Client: The target is a NusG family transcription termination/antitermination protein from Enterobacter agglomerans, and the binder is a 94-residue minibinder.

Target: MERWYITHCQSKNLMRILKQATMLSSECYLPVETRITRRKDCGGTRFSQKPLFPGYLFIRFDLEVIHPGKFTDINGIYYFLTTGEKLCVINDDIVNALKCVHNLRFEPSGNCVQCTNFSAALISSIQRIYTISGPLERQVELLKLLQSDDFLVRH

Starting design: SREEAMEKIEELFDELEDILEEIEENGSEDLEDEAESVADEIIVLIKEQNFSADQKKGIKLRLQMIRKRFKKKKNSRKVVSRIERRIEKVIDEQ

Here is the predicted structure of the unmutated complex.
Amino acid sequence: MERWYITHCQSKNLMRILKQATMLSSECYLPVETRITRRKDCGGTRFSQKPLFPGYLFIRFDLEVIHPGKFTDINGIYYFLTTGEKLCVINDDIVNALKCVHNLRFEPSGNCVQCTNFSAALISSIQRIYTISGPLERQVELLKLLQSDDFLVRH
Amino acid sequence: SREEAMEKIEELFDELEDILEEIEENGSEDLEDEAESVADEIIVLIKEQNFSADQKKGIKLRLQMIRKRFKKKKNSRKVVSRIERRIEKVIDEQ
Repeated sequence: MERWYITHCQSKNLMRILKQATMLSSECYLPVETRITRRKDCGGTRFSQKPLFPGYLFIRFDLEVIHPGKFTDINGIYYFLTTGEKLCVINDDIVNALKCVHNLRFEPSGNCVQCTNFSAALISSIQRIYTISGPLERQVELLKLLQSDDFLVRH
Repeated sequence: SREEAMEKIEELFDELEDILEEIEENGSEDLEDEAESVADEIIVLIKEQNFSADQKKGIKLRLQMIRKRFKKKKNSRKVVSRIERRIEKVIDEQ
């Protein structure tokens, strides 16, 4: 069964890491914050993207199909986060809510039906994460979500 | 400001990881001294800024990520463990 997992990875060469990890997995997800600035010289708009959680990369794969070591053999992927001795499994709703809230904040038509499918508590927590300016503080909030049973979706 | 100090700490942690990787590749007392000097700069910022509880947790989290990256490495394992202990002690004393 495919699950979401999370890795600690280097901050450099992310496009290579994403490409290599995506060739082995069904999906990789790098959450970003999008910053919008105005150019003083011409009044135009500048967009830039920075990792929302620097050093973290989400990978979706099936442990019965591929061993986690295939990912950590990629130069720049260091290890998978664990809970005790087992890999930390990320609730699909957390990943989907991260994507949905990003779209709401940074796309004017930001119509994400999936945002209405999540608990108000989850959406509020994700929205709060996007307002935090410090990436280390955002990582702390992410780990709180990952450890909370309140956001679990039963099969 | 506290936010500027946190940004500097994040840069110093990136520098620390680069030095620890170089220690693993080349191993030298000079590189270990550089790593300890970077840790000293982080400690100074922590002492100057009276960071919030959440900021302190974030610093500890980054330290744990770095330690876990180098946990089983031959040349850098002891240096990173010592640096982690030094910085955590300062945080806990606040």

How does it sit?

Consultant: The structures here are models, so every effect on binding is a prediction. The binder uses its first and third helices. On helix 1, M6 and E10 lie against target L136, and D18 forms a salt bridge with target K12. On helix 3, L61 rests on target Q139, V140 and L143, while M65, K68 and R69 cover target H8, Y56, Y78 and Y79.

Client: What does D54K do, on helix 3?

Consultant: It makes a much poorer predicted binder. Binder D54 sits near the like charge of target E141, so lysine might seem a natural partner, but the model cannot place the variant reliably. Target K144 is also nearby and may repel it.

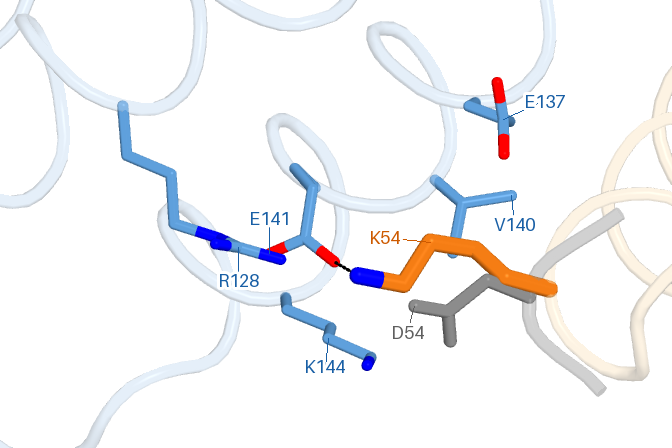
D54K near target E137, E141 and K144, with the old side chain gray, the new one orange and target residues blue. Each close-up shows one of several predicted models, with close polar atoms joined by dashes; the discussion ignores those that don't recur across predictions.

Client: And Q55E/L61M, on the same helix?

Consultant: The pair is predicted to be strongly deleterious, leaving no dependable pose. Binder Q55 lies against target E137, where glutamate would bring like charges together. Methionine may also fit the patch around target V140 less snugly than leucine. Either could be responsible.

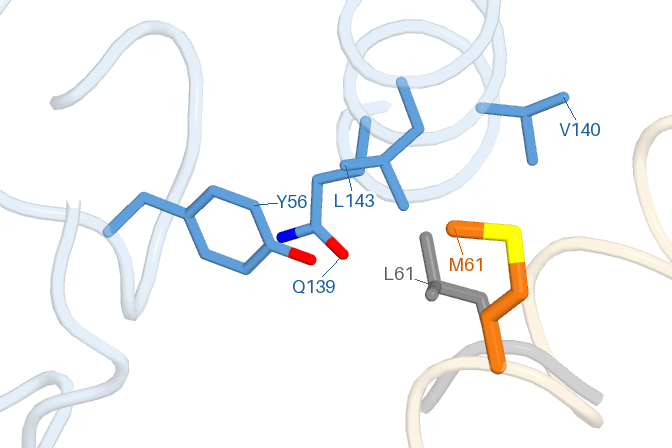
L61M beside target Y56, Q139, V140 and L143.

Client: How about E17N/D54Y?

Consultant: This design is a better predicted binder and becomes the current lead. On helix 1, E17 only grazes the target, whereas N17 hydrogen-bonds to target Y78. Binder Y54 lies across target E137, V140 and E141, hydrogen-bonding to E141 and the backbone of E137. A neutral ring plausibly suits this mixed surface better than either charge, though the replacements share the credit. Elsewhere, binder E7 gains a salt bridge with target R35, and binder R69 loses its hydrogen bond to target Y78.

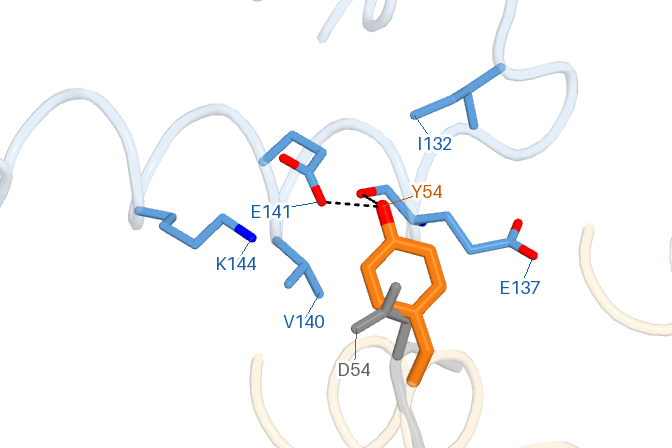
D54Y among target E137, V140, E141 and K144.

Client: What happens to that lead with N17E/E21F/K68R?

Consultant: It becomes a far poorer predicted binder, with no convincing placement. Binder N17 and E21 both hydrogen-bond to target Y78, and K68 leans on target Y79. Phenylalanine cannot keep such a bond, but the three effects cannot be separated.

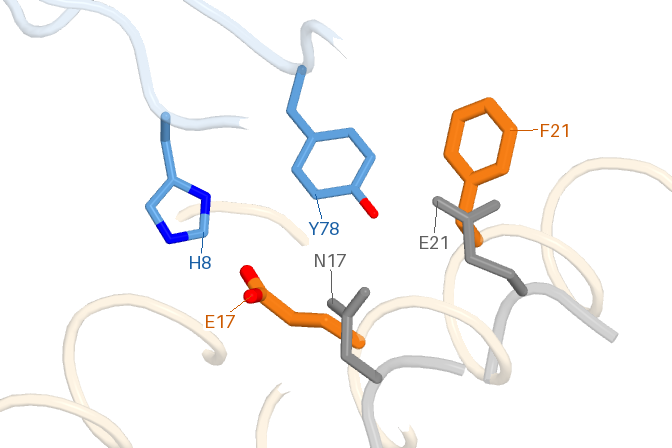
N17E and E21F near target H8 and Y78.

Client: What about M65H, on helix 3?

Consultant: On this lead it is predicted to be highly deleterious. Binder M65 nestles against target H8 and Y56, and its backbone hydrogen-bonds to target Y79. A rigid, polar ring may fit poorly with the present neighbors, though the variant gives no trustworthy pose to inspect.

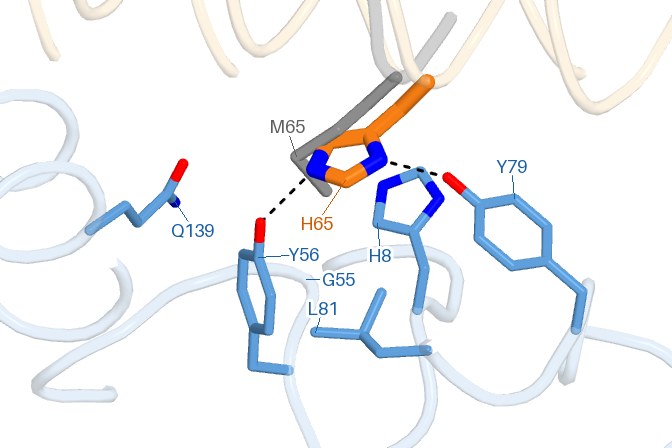
M65H with target H8, Y56 and Y79.

Client: And G58Y?

Consultant: The result is a much poorer predicted binder whose position is uncertain. Binder G58, on helix 3, just brushes target L136 and V140. The helices probably pass too closely there to admit a tyrosine.

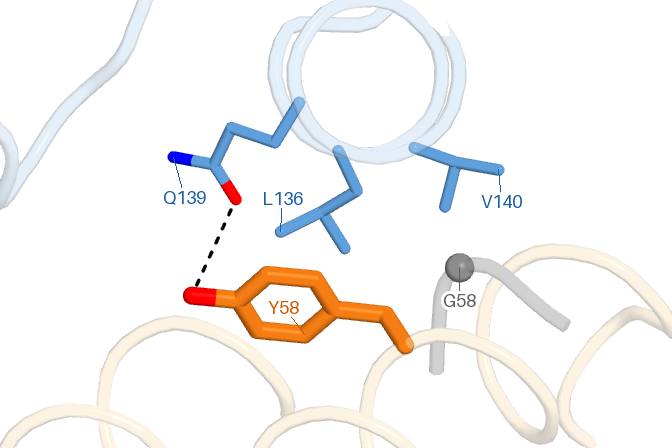
G58Y facing target L136, Q139 and V140.

Client: How does E22D/M65H fare?

Consultant: It is predicted to be severely deleterious, again without a settled pose. Binder E22, on helix 1, makes no lasting target contact. M65H alone has a similar effect, so disturbed packing on target H8 and Y56 could be explanation enough.

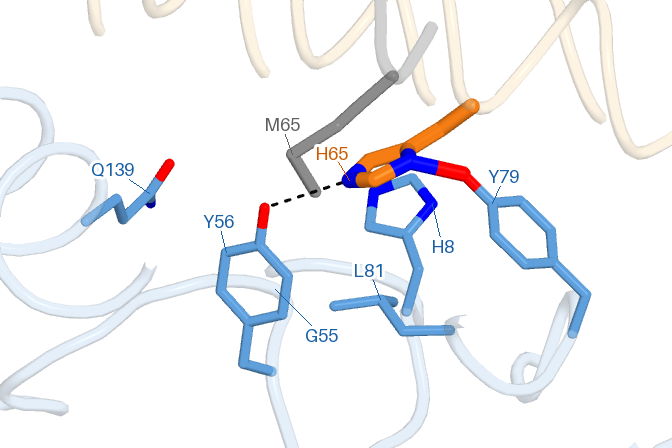
M65H near target H8, Y56 and Q139.

Client: What of K72Y, in the loop after helix 3?

Consultant: That is a far poorer predicted binder. Binder K72 has no consistent contact with the target, so the contacts do not explain why the variant fails to dock convincingly.

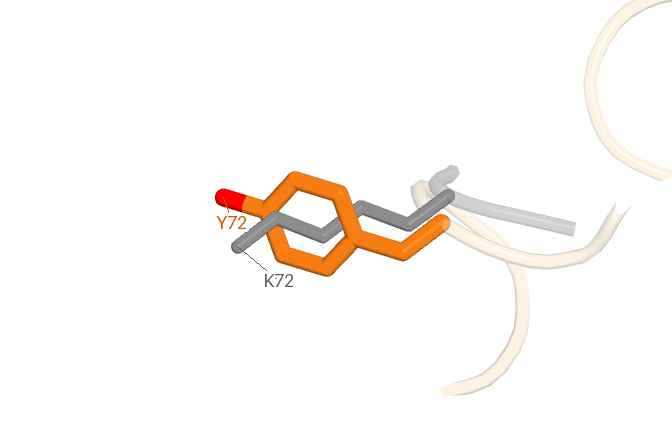
K72Y, with no target residue close enough to draw.

Client: And E21R, on helix 1?

Consultant: The replacement is predicted to be strongly deleterious, and no reliable complex emerges. Binder E21 both packs against target Y78 and hydrogen-bonds to it. Arginine is longer, positive and unable to accept a hydrogen bond through its side chain, which may undo that arrangement.

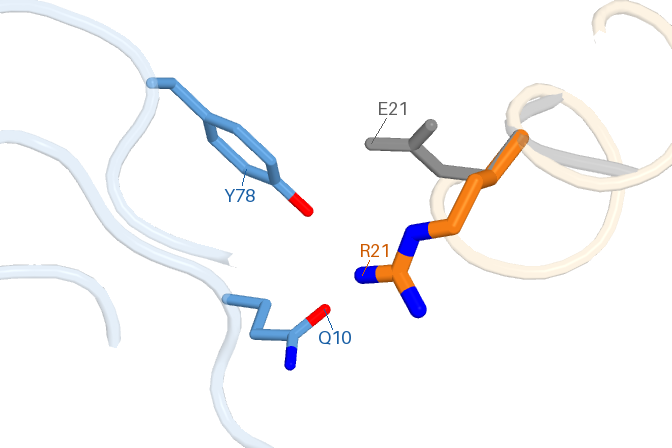
E21R laid onto the earlier design's pose, near target Q10 and Y78.

Client: What does K57L/M65H/R69I do to helix 3?

Consultant: Together they give a better predicted binder, now the current lead. Binder L57 keeps lysine's contact with target V140, without the charge. H65 still sits against target H8 and Y56 and adds a hydrogen bond to Y56. I69 touches both target Y78 and Y79, where arginine reached only Y78. Binder R62 gives up hydrogen bonds to target Q139 and the backbone of target P54. Histidine's effect evidently depends on context; perhaps the hydrophobic replacements help seat it, though neither is tested alone.

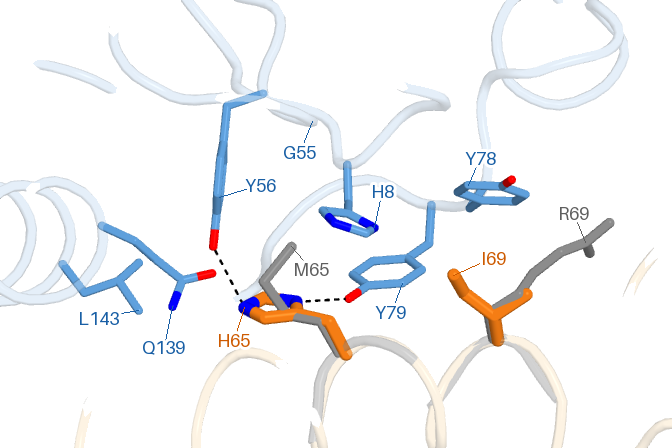
M65H and R69I against target H8, Y56, Y78 and Y79.

Client: From there, what about Q55T/K68I?

Consultant: Predicted binding is far poorer, and the pose becomes unreliable. Binder Q55 hydrogen-bonds to target E137, while K68 lies along target Y79. Shorter, beta-branched side chains may miss those partners and favor a helix less, but the blame cannot be divided.

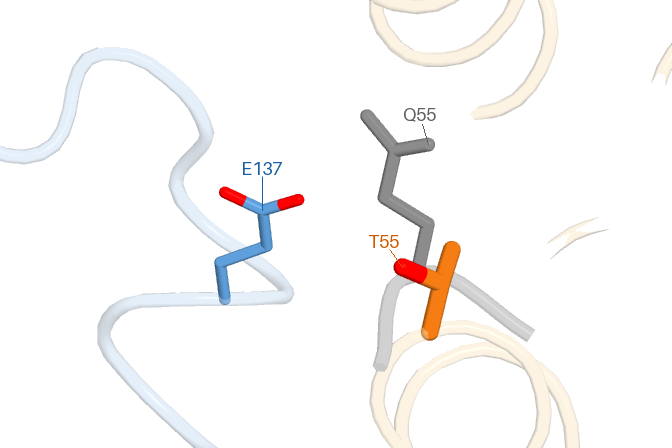
Q55T beside target E137.

Client: And E10K, on helix 1?

Consultant: It is predicted to be highly deleterious, with no credible placement. Binder E10 rests on target P135 and L136. A long, positive side chain may be awkward on this nonpolar spot, especially with target R138 nearby.

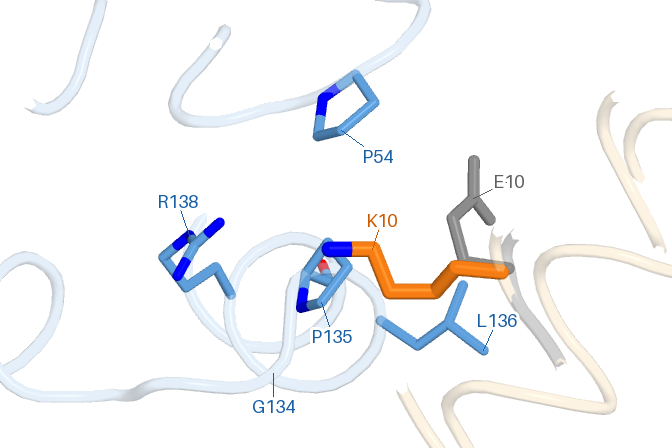
E10K laid onto the earlier design's pose, near target P135, L136 and R138.

Client: How about D14I, a turn along?

Consultant: This one is predicted to be beneficial and joins the current lead. Binder D14 hydrogen-bonds to target S11, whereas isoleucine packs against it, and binder F13 now reaches target L136. Nonpolar contact may be worth more here than a bond that requires partly stripping water from a charge.

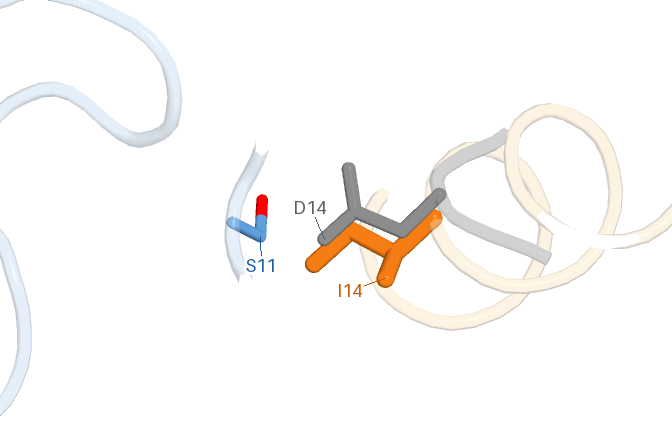
D14I next to target S11.

Client: What does E21H do?

Consultant: It yields a much poorer predicted binder that the model cannot confidently position. In the current lead, binder E21 has a salt bridge with target K12 as well as its hydrogen bond to target Y78. Histidine, like phenylalanine and arginine, lacks the carboxylate that seems to matter here.

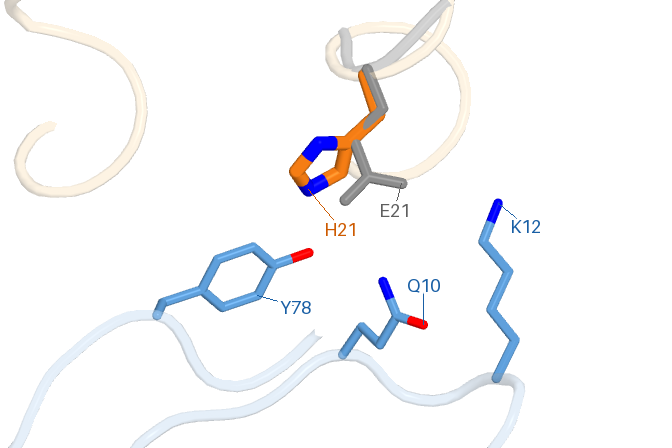
E21H laid onto the earlier design's pose, near target Q10, K12 and Y78.

Client: And E10A?

Consultant: Alanine makes a better predicted binder and is carried forward. It keeps glutamate's contacts with target P135 and L136, though not with target P54. Binder R62 regains its hydrogen bonds to target Q139 and the P54 backbone, and the backbone of binder G58 bonds to Q139, while binder H65 loses a bond to that residue. Given the lysine result, a small, uncharged side chain probably lets the helices settle more comfortably.

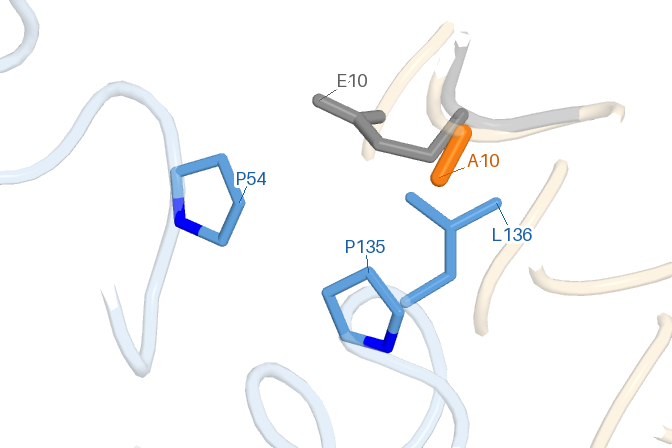
E10A beside target P54, P135 and L136.

Client: Which design is best overall?

Consultant: The one carrying E10A/D14I/E17N/D54Y/K57L/M65H/R69I. It is a far better predicted binder than the start, with a confidently modeled interface.

Final design: SREEAMEKIAELFIELNDILEEIEENGSEDLEDEAESVADEIIVLIKEQNFSAYQKLGIKLRLQHIRKIFKKKKNSRKVVSRIERRIEKVIDEQ

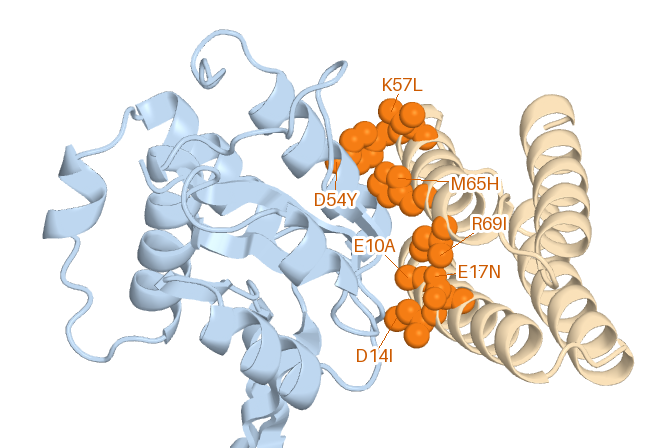
The final complex, with the target pale blue, the binder pale orange and side chains that differ from the start as orange spheres.

Client: So what does this target want from a binder?

Consultant: The predictions favor largely nonpolar cover for the target helix running from P135 to L143, supplied by binder M6, A10, F13, L57 and L61. They favor small residues at binder positions 10 and 58, and isoleucine at 14 against target S11. Around target E137 and E141, they favor neutral hydrogen-bonding side chains such as binder Y54 and Q55, with binder R62 reaching target Q139.

At the target's aromatic patch, the preferred arrangement has binder N17 and the acidic E21 bonding to Y78, and binder K68 and I69 lying on Y79. Histidine at binder position 65 is favored only in the company of L57 and I69. The predictions argue against lysine at binder positions 10 or 54, bulk at 58, loss of the glutamate at 21 and, for reasons the contacts leave open, tyrosine at 72.